Researcher: The target is a helix-turn-helix transcriptional regulator from Hyphobacterium: MAQIIRSTEDLGAALRQARRKAGLTQMQVADALGFSHQWISEIESGKPNARIGAILEVAAALNLTLKASSVE

The starting nanobody, numbered sequentially along its chain, is: QVQLQESGGGLVQAGGSLRLSCKASGIISIFDLVTWYRQAPGKERELVALIAKGDRTATVDSVKGRFTISRDNVQNTVYLEMNNLKPEDTAVYYCNAQRLRTLTQYWGQGTQVTVSS

Computed backbone of the complex, before any changes:
Amino acid sequence: MAQIIRSTEDLGAALRQARRKAGLTQMQVADALGFSHQWISEIESGKPNARIGAILEVAAALNLTLKASSVE
Amino acid sequence: QVQLQESGGGLVQAGGSLRLSCKASGIISIFDLVTWYRQAPGKERELVALIAKGDRTATVDSVKGRFTISRDNVQNTVYLEMNNLKPEDTAVYYCNAQRLRTLTQYWGQGTQVTVSS
Repeated sequence: MAQIIRSTEDLGAALRQARRKAGLTQMQVADALGFSHQWISEIESGKPNARIGAILEVAAALNLTLKASSVE
Repeated sequence: QVQLQESGGGLVQAGGSLRLSCKASGIISIFDLVTWYRQAPGKERELVALIAKGDRTATVDSVKGRFTISRDNVQNTVYLEMNNLKPEDTAVYYCNAQRLRTLTQYWGQGTQVTVSS
């Protein structure tokens, strides 16, 4: 069942879940994708104003698909 | 369109070794991330190891110290060297390559690895 994302906190939680399911640490993801460990920790905690392109790169690397719906 | 082909799977006794290859039909170095996944019968597909630009790598804890991922940009191939294989490593192994900026990804067809006790 797809998660509903209404906030950066929801998005951060989804990213953390995908990373943990993959069995990777925050440091491993950061190092592999060229981000700081602190930045990965911040986006998983719901950091506002993060670059959306970078968020999507992390999601893609963790095999997390984001879908958009306007009205059911 | 890039095609990925895995090879090197087979049947091996516990404690043995295999080297899997993921050969690209084009230039492998254009991808930001190449990842090996595996899927055992009745289980979800799981990440095993990845190699990013600059040859930075990560491996999951269950195979750390036993599996090594590497890349050969001349042969356009990514390898997974698997040592000290265990029956729980039995799975179909898949290669995935991504260009993260464009969110483009390609999957191979998979290669079977079977480890007998």

Modeller: All structures and binding outcomes here are computed predictions, not measurements.

Researcher: Does R56L with L100R compromise binding relative to the starting nanobody?

Modeller: Yes, it compromises predicted binding. Originally, R56 in CDR2 hydrogen-bonds to the backbone of target D31 and rests on target A32, while L100 in CDR3 lies against target E57 and A60. The mutant cannot be placed reliably, and neither mutation can be blamed alone.

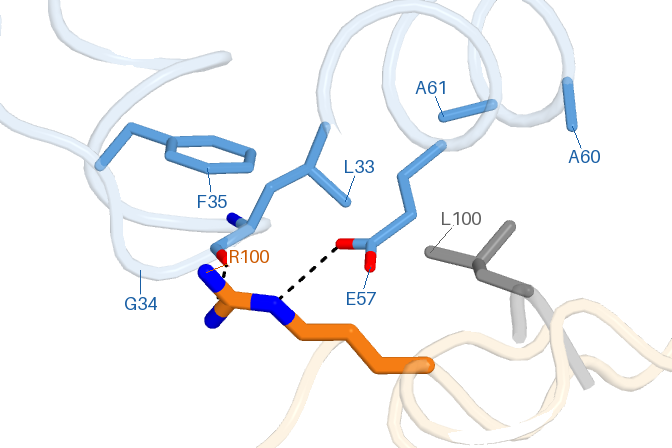
L100R near target E57, A60 and A61, with the old side chain gray, the new one orange and target residues blue. In every panel, a dashed line is a polar contact in that particular model; only those that persist from model to model count as bonds in the text.

Researcher: How does the F31L and L33I mutant fare against the starting design?

Modeller: It is predicted to fare better, so both CDR1 mutations carry forward. Binder position 31 has no stable contact either way. At 33, leucine touches target A61, whereas isoleucine also reaches A60. Its branch near the backbone may fit these small helix residues more closely.

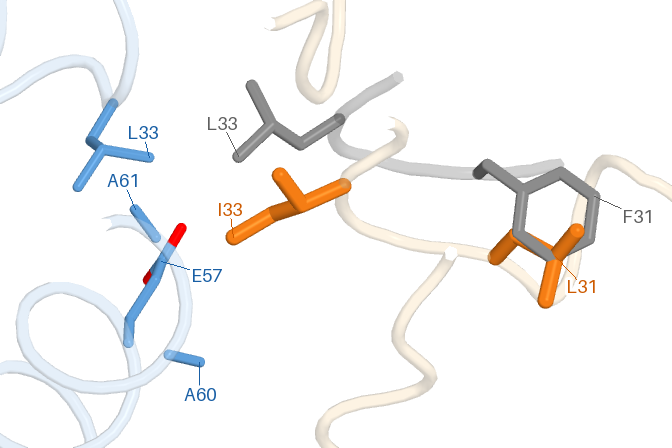
L33I and F31L, with target L33, E57, A60 and A61.

Researcher: Describe how the I33M and L50M mutant binds compared with the best design so far.

Modeller: It is expected to bind much more weakly. Binder I33 covers target A60 and A61, and L50 grazes target L24, A32 and A61. With two longer, flexible methionines, no dependable pose emerges, perhaps because this patch needs compact side chains.

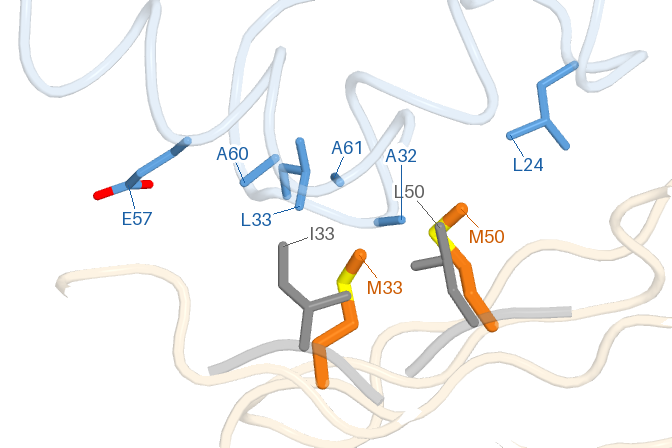
I33M and L50M, with target L24, A32, A60 and A61.

Researcher: Does R56N with L100G compromise binding?

Modeller: Yes, severely, in the prediction. Binder R56 meets target D31, A32 and G34, and L100 leans on target E57. Asparagine has less reach and glycine has no side chain, but the mutant's placement is too uncertain to show which matters.

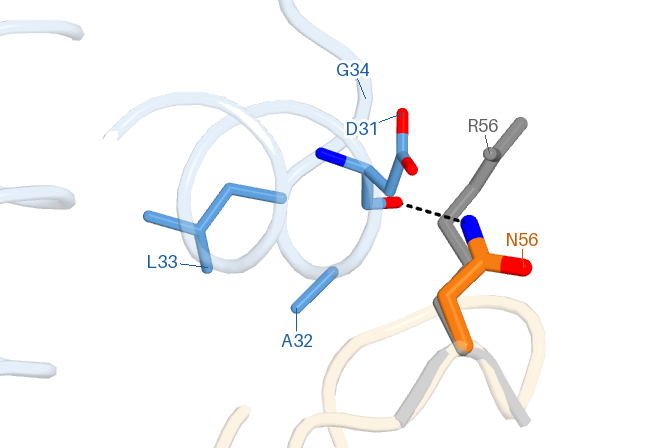
R56N beside target D31, A32 and G34.

Researcher: Briefly, how does R56M alone fare?

Modeller: Far worse than the best design so far, as modelled, with no trustworthy pose. Methionine is long but lacks arginine's charge and cannot donate a hydrogen bond to the target's D31 backbone. That suggests nonpolar contact alone is insufficient here.

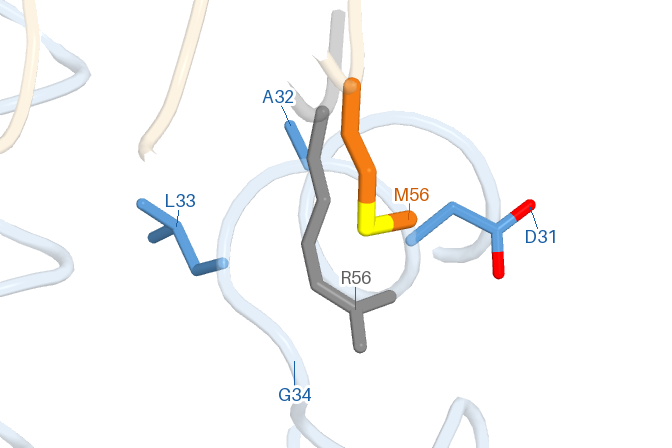
R56M beside target D31, A32 and G34.

Researcher: Describe how the T59G and L100G mutant binds.

Modeller: Predicted binding is much weaker, and the pose is unresolved. Binder T59 normally bonds to target Q28 through its backbone. Glycine could do that too, so a looser chain or the missing leucine against target E57 may be responsible.

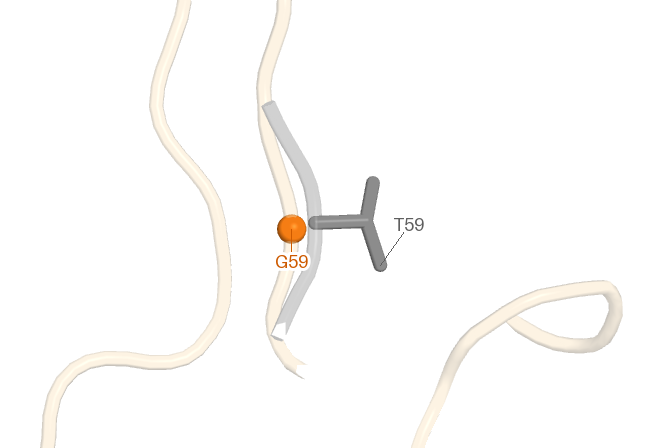
T59G, with no target residue close enough to be drawn.

Researcher: Does Q98W compromise binding?

Modeller: No, it is a predicted improvement, and it is kept. Both glutamine and tryptophan at this CDR3 position touch target A60 and hydrogen-bond to its backbone. The unchanged contacts don't explain the gain, though the rigid ring may bury more surface while still offering a hydrogen-bond donor.

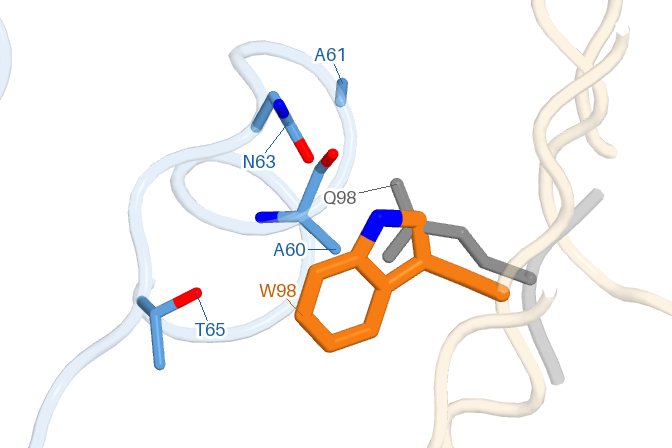
Q98W with target A60, A61, N63 and T65.

Researcher: How does L103A fare against the best design so far?

Modeller: It fares worse in the prediction. L103 in CDR3 meets target L56, a hydrophobic pairing that alanine appears too short to maintain. The framework's Y37 also loses its contact with target N63.

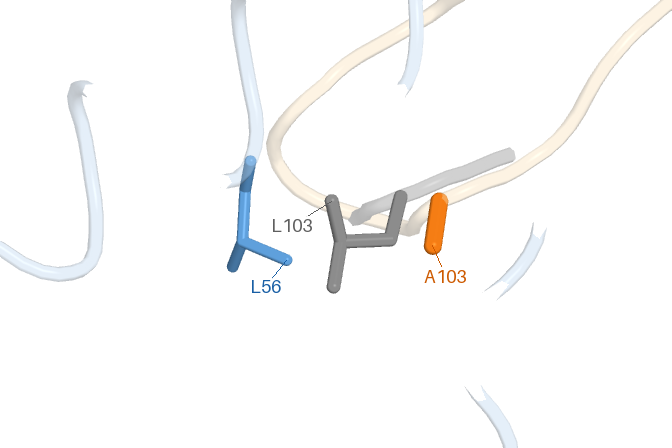
L103A beside target L56.

Researcher: Describe how the binder's I33L reversion binds.

Modeller: It is computed to bind more weakly, so isoleucine stays. Both isomers touch target A60 and A61 here, so the contacts don't account for the difference. Still, with binder L31 unchanged, this isolates a preference for isoleucine, possibly one of shape.

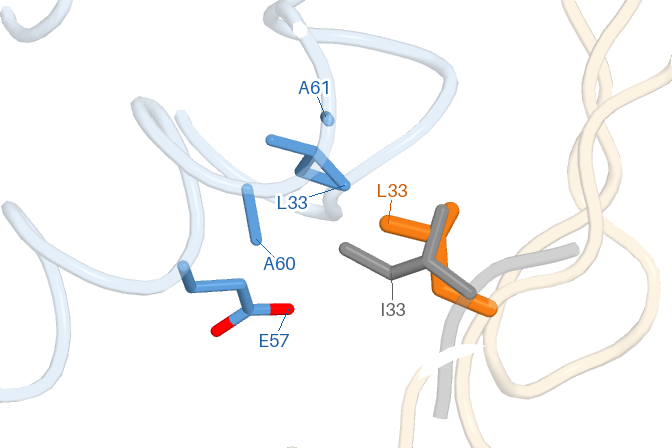
Binder I33L with target L33, E57, A60 and A61.

Researcher: Does W98E with L100M compromise binding?

Modeller: Yes, predicted binding drops sharply, leaving no reliable pose. Binder W98 sits on target A60 and bonds to its backbone, while L100 meets target E57. Glutamate cannot donate that bond and may be repelled by E57, although the methionine could contribute too.

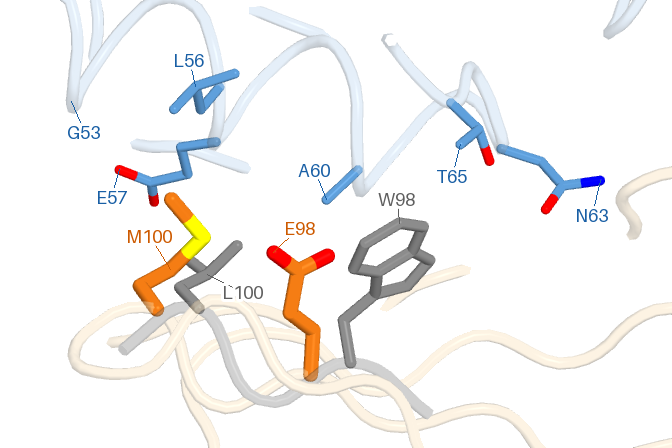
W98E and L100M, with target L56, E57, A60 and N63.

Researcher: How does the R56Q and L100Y mutant fare?

Modeller: Far worse, by prediction, and its position is uncertain. In the best design so far, R56 rests on target A32 and G34, and L100 on target E57. Glutamine gives up length and charge while tyrosine adds bulk; either could upset the fit.

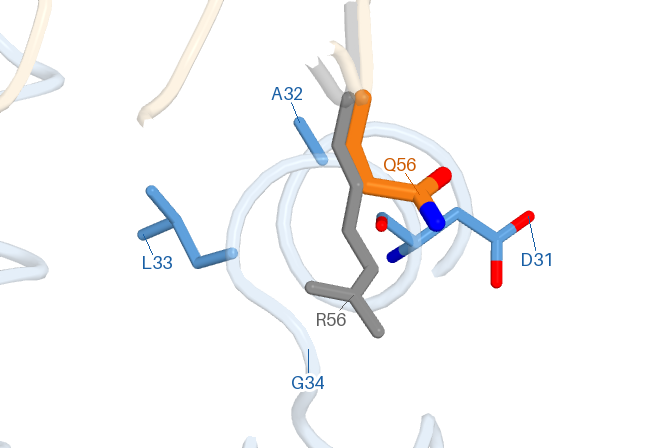
R56Q beside target D31, A32 and G34.

Researcher: Describe how the R56W and T59Q mutant binds.

Modeller: It is expected to bind much more weakly, with no convincing arrangement on the target. A broad tryptophan may fit poorly where slender arginine lies along target A32 and G34. Whether binder position 59 keeps its backbone bond to target Q28 is unknown.

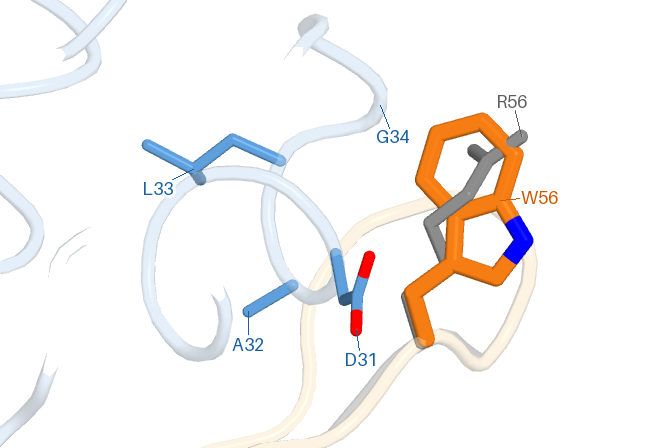
R56W beside target D31, A32 and G34.

Researcher: Does K53R with Q105Y compromise binding?

Modeller: No, modelled binding improves, and both carry forward. In CDR2, K53 has no lasting contact, but arginine forms a salt bridge with target E57 and hydrogen-bonds to the backbone of target L33. Its forked tip can serve both partners.

In CDR3, Q105 only brushes target N63 and T65, whereas tyrosine settles against T65. Binder W98 also gains contact with those two residues, including a hydrogen bond to N63. The credit cannot be divided between the mutations.

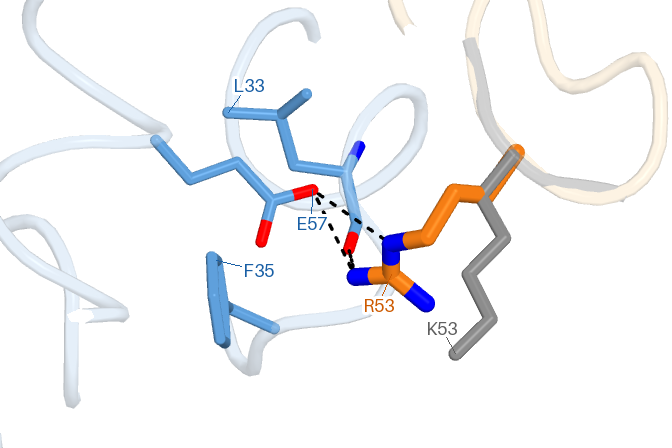
K53R with target L33, F35 and E57.

Researcher: How does the N96H and Y105D mutant fare against that design?

Modeller: It is predicted to fare far worse. Binder position 96 skims target N63 either way, but aspartate at 105 loses the ring's contact with target T65. Binder W98 also lets go of target N63, and R53 loses its bond to the target's L33 backbone, suggesting the disturbance spreads.

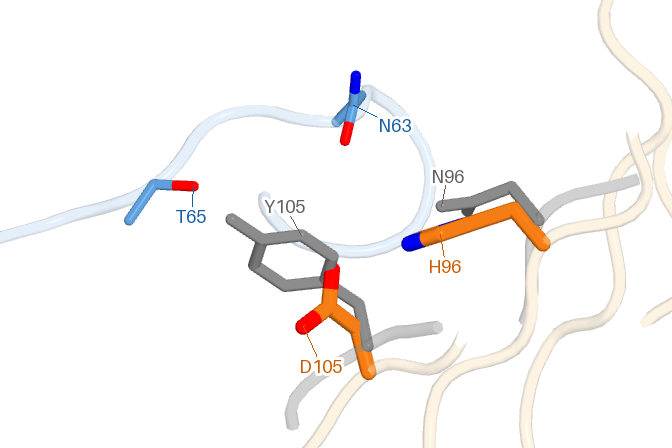
N96H and Y105D, with target N63 and T65.

Researcher: Describe how the L100M and L103F mutant binds.

Modeller: Much more weakly, according to the prediction. The new side chains still meet target E57 and L56, respectively, and binder I33 and W98 even gain contacts. However, W98 loses its hydrogen bonds to target A60 and N63, and R53 its bond to target L33. The replacements may shift the interface enough to misalign those bonds.

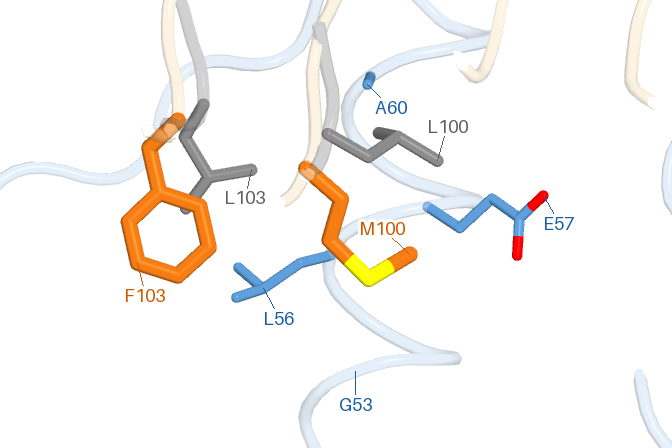
L100M and L103F, with target G53, L56, E57 and A60.

Researcher: Does R56A with A58Y compromise binding?

Modeller: Yes, the predicted loss is large, and no pose is credible. Alanine cannot span target D31, A32 and G34 as arginine does. Binder A58 lies lightly against target L24, Q28 and A32, where tyrosine might cause crowding.

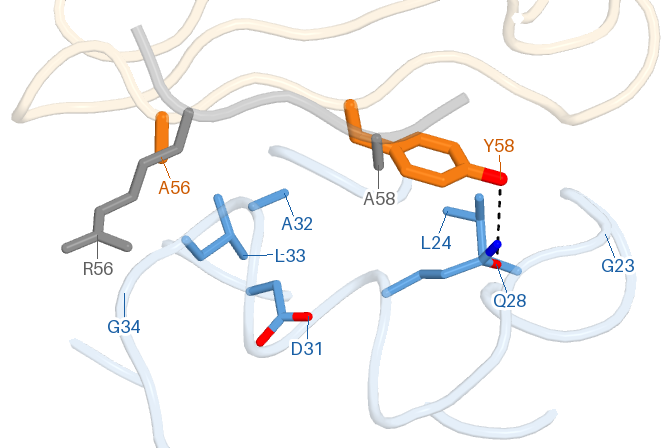
A58Y and R56A, with target L24, Q28, D31, A32 and G34.

Researcher: How does the L50Y and T59D mutant fare?

Modeller: Far worse as modelled, and it sits differently on the target. Binder position 50 trades light contact with target L24, A32 and A61 for contact with Q28 and D31, hydrogen-bonding to D31 and the M27 backbone. Binder position 59 loses its bond to target Q28. The new bonds apparently don't make up for leaving the original arrangement.

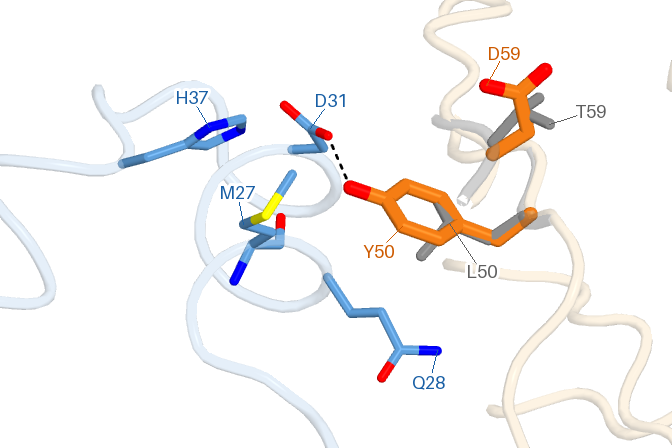
L50Y and T59D near target M27, Q28, D31 and H37, with the old binder laid onto the new pose.

Researcher: Describe how the L50M and L100N mutant binds.

Modeller: Its computed binding is much weaker. Methionine meets target A32 and A61 more fully, and asparagine adds a hydrogen bond to target E57. Despite these and other gains, binder I33 loses target A60, and W98 loses its bonds to target A60 and N63. Those losses may outweigh the additions.

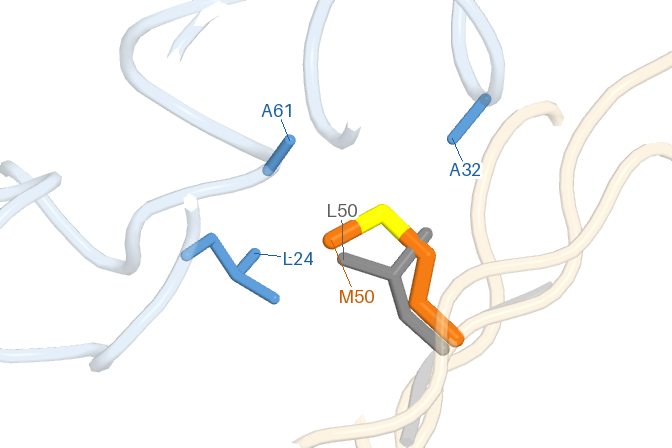
L50M with target L24, A32 and A61.

Researcher: Does R53F with R56S compromise binding?

Modeller: Yes, it is predicted to compromise it heavily. Phenylalanine touches target E57 but offers neither the salt bridge nor the bond to target L33. Serine keeps target A32 while losing D31 and G34, and binder W98 no longer nestles against target N63. Losing both charged tips plausibly loosens CDR2's hold.

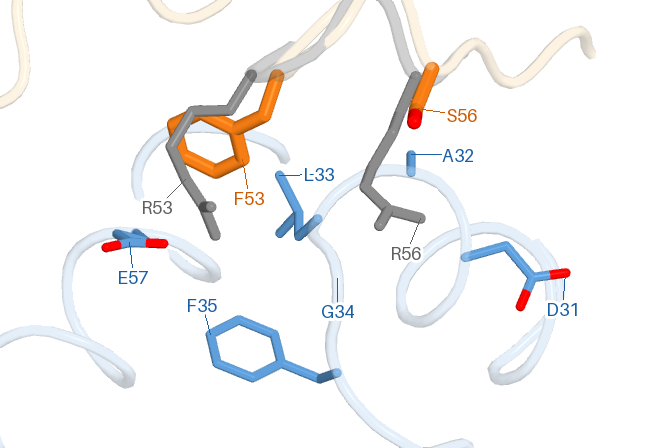
R56S and R53F, with target D31, A32, L33, G34 and E57.

Researcher: Which design is best overall?

Modeller: The one carrying F31L, L33I, K53R, Q98W and Q105Y. Its predicted binding is far better than the start's, with moderate confidence in the interface. Its sequence is: QVQLQESGGGLVQAGGSLRLSCKASGIISILDIVTWYRQAPGKERELVALIARGDRTATVDSVKGRFTISRDNVQNTVYLEMNNLKPEDTAVYYCNAWRLRTLTYYWGQGTQVTVSS

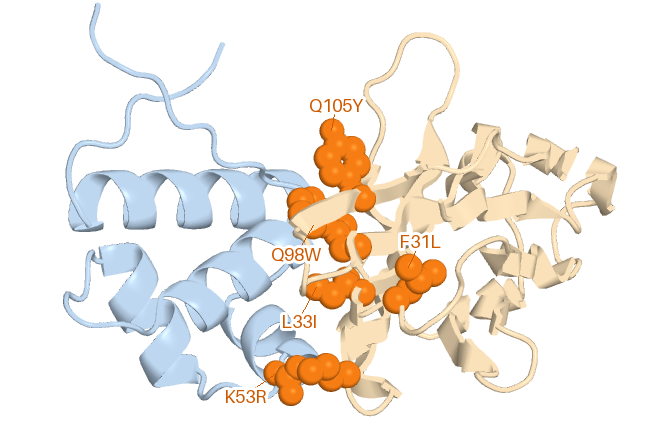
The whole final complex, with the target pale blue, the binder pale orange and side chains that differ from the start as orange spheres.

Researcher: What does this target want from a binder?

Modeller: The predictions favor isoleucine at binder position 33 over target A60 and A61, and tryptophan at 98, combining a broad ring with hydrogen bonding near target A60 and N63. They favor leucine at 103 against target L56, and arginine at 56 along target D31, A32 and G34. Single mutations support each choice.

Evidence from paired mutations favors arginine at 53 for target E57 and the L33 backbone, tyrosine at 105 on target T65, and keeping the leucines at 50 and 100. The best model also retains binder T59's backbone bond to target Q28 and framework contacts from Y37 to target N63, E44 to target K21, and L47 to target A22 and L24.

The predictions argue against replacing binder R56 or shortening L103. Less directly, they disfavor acidic residues at 98 or 105, bulky rings at 50 or 58, and extra contacts gained at the cost of the hydrogen bonds from R53 and W98.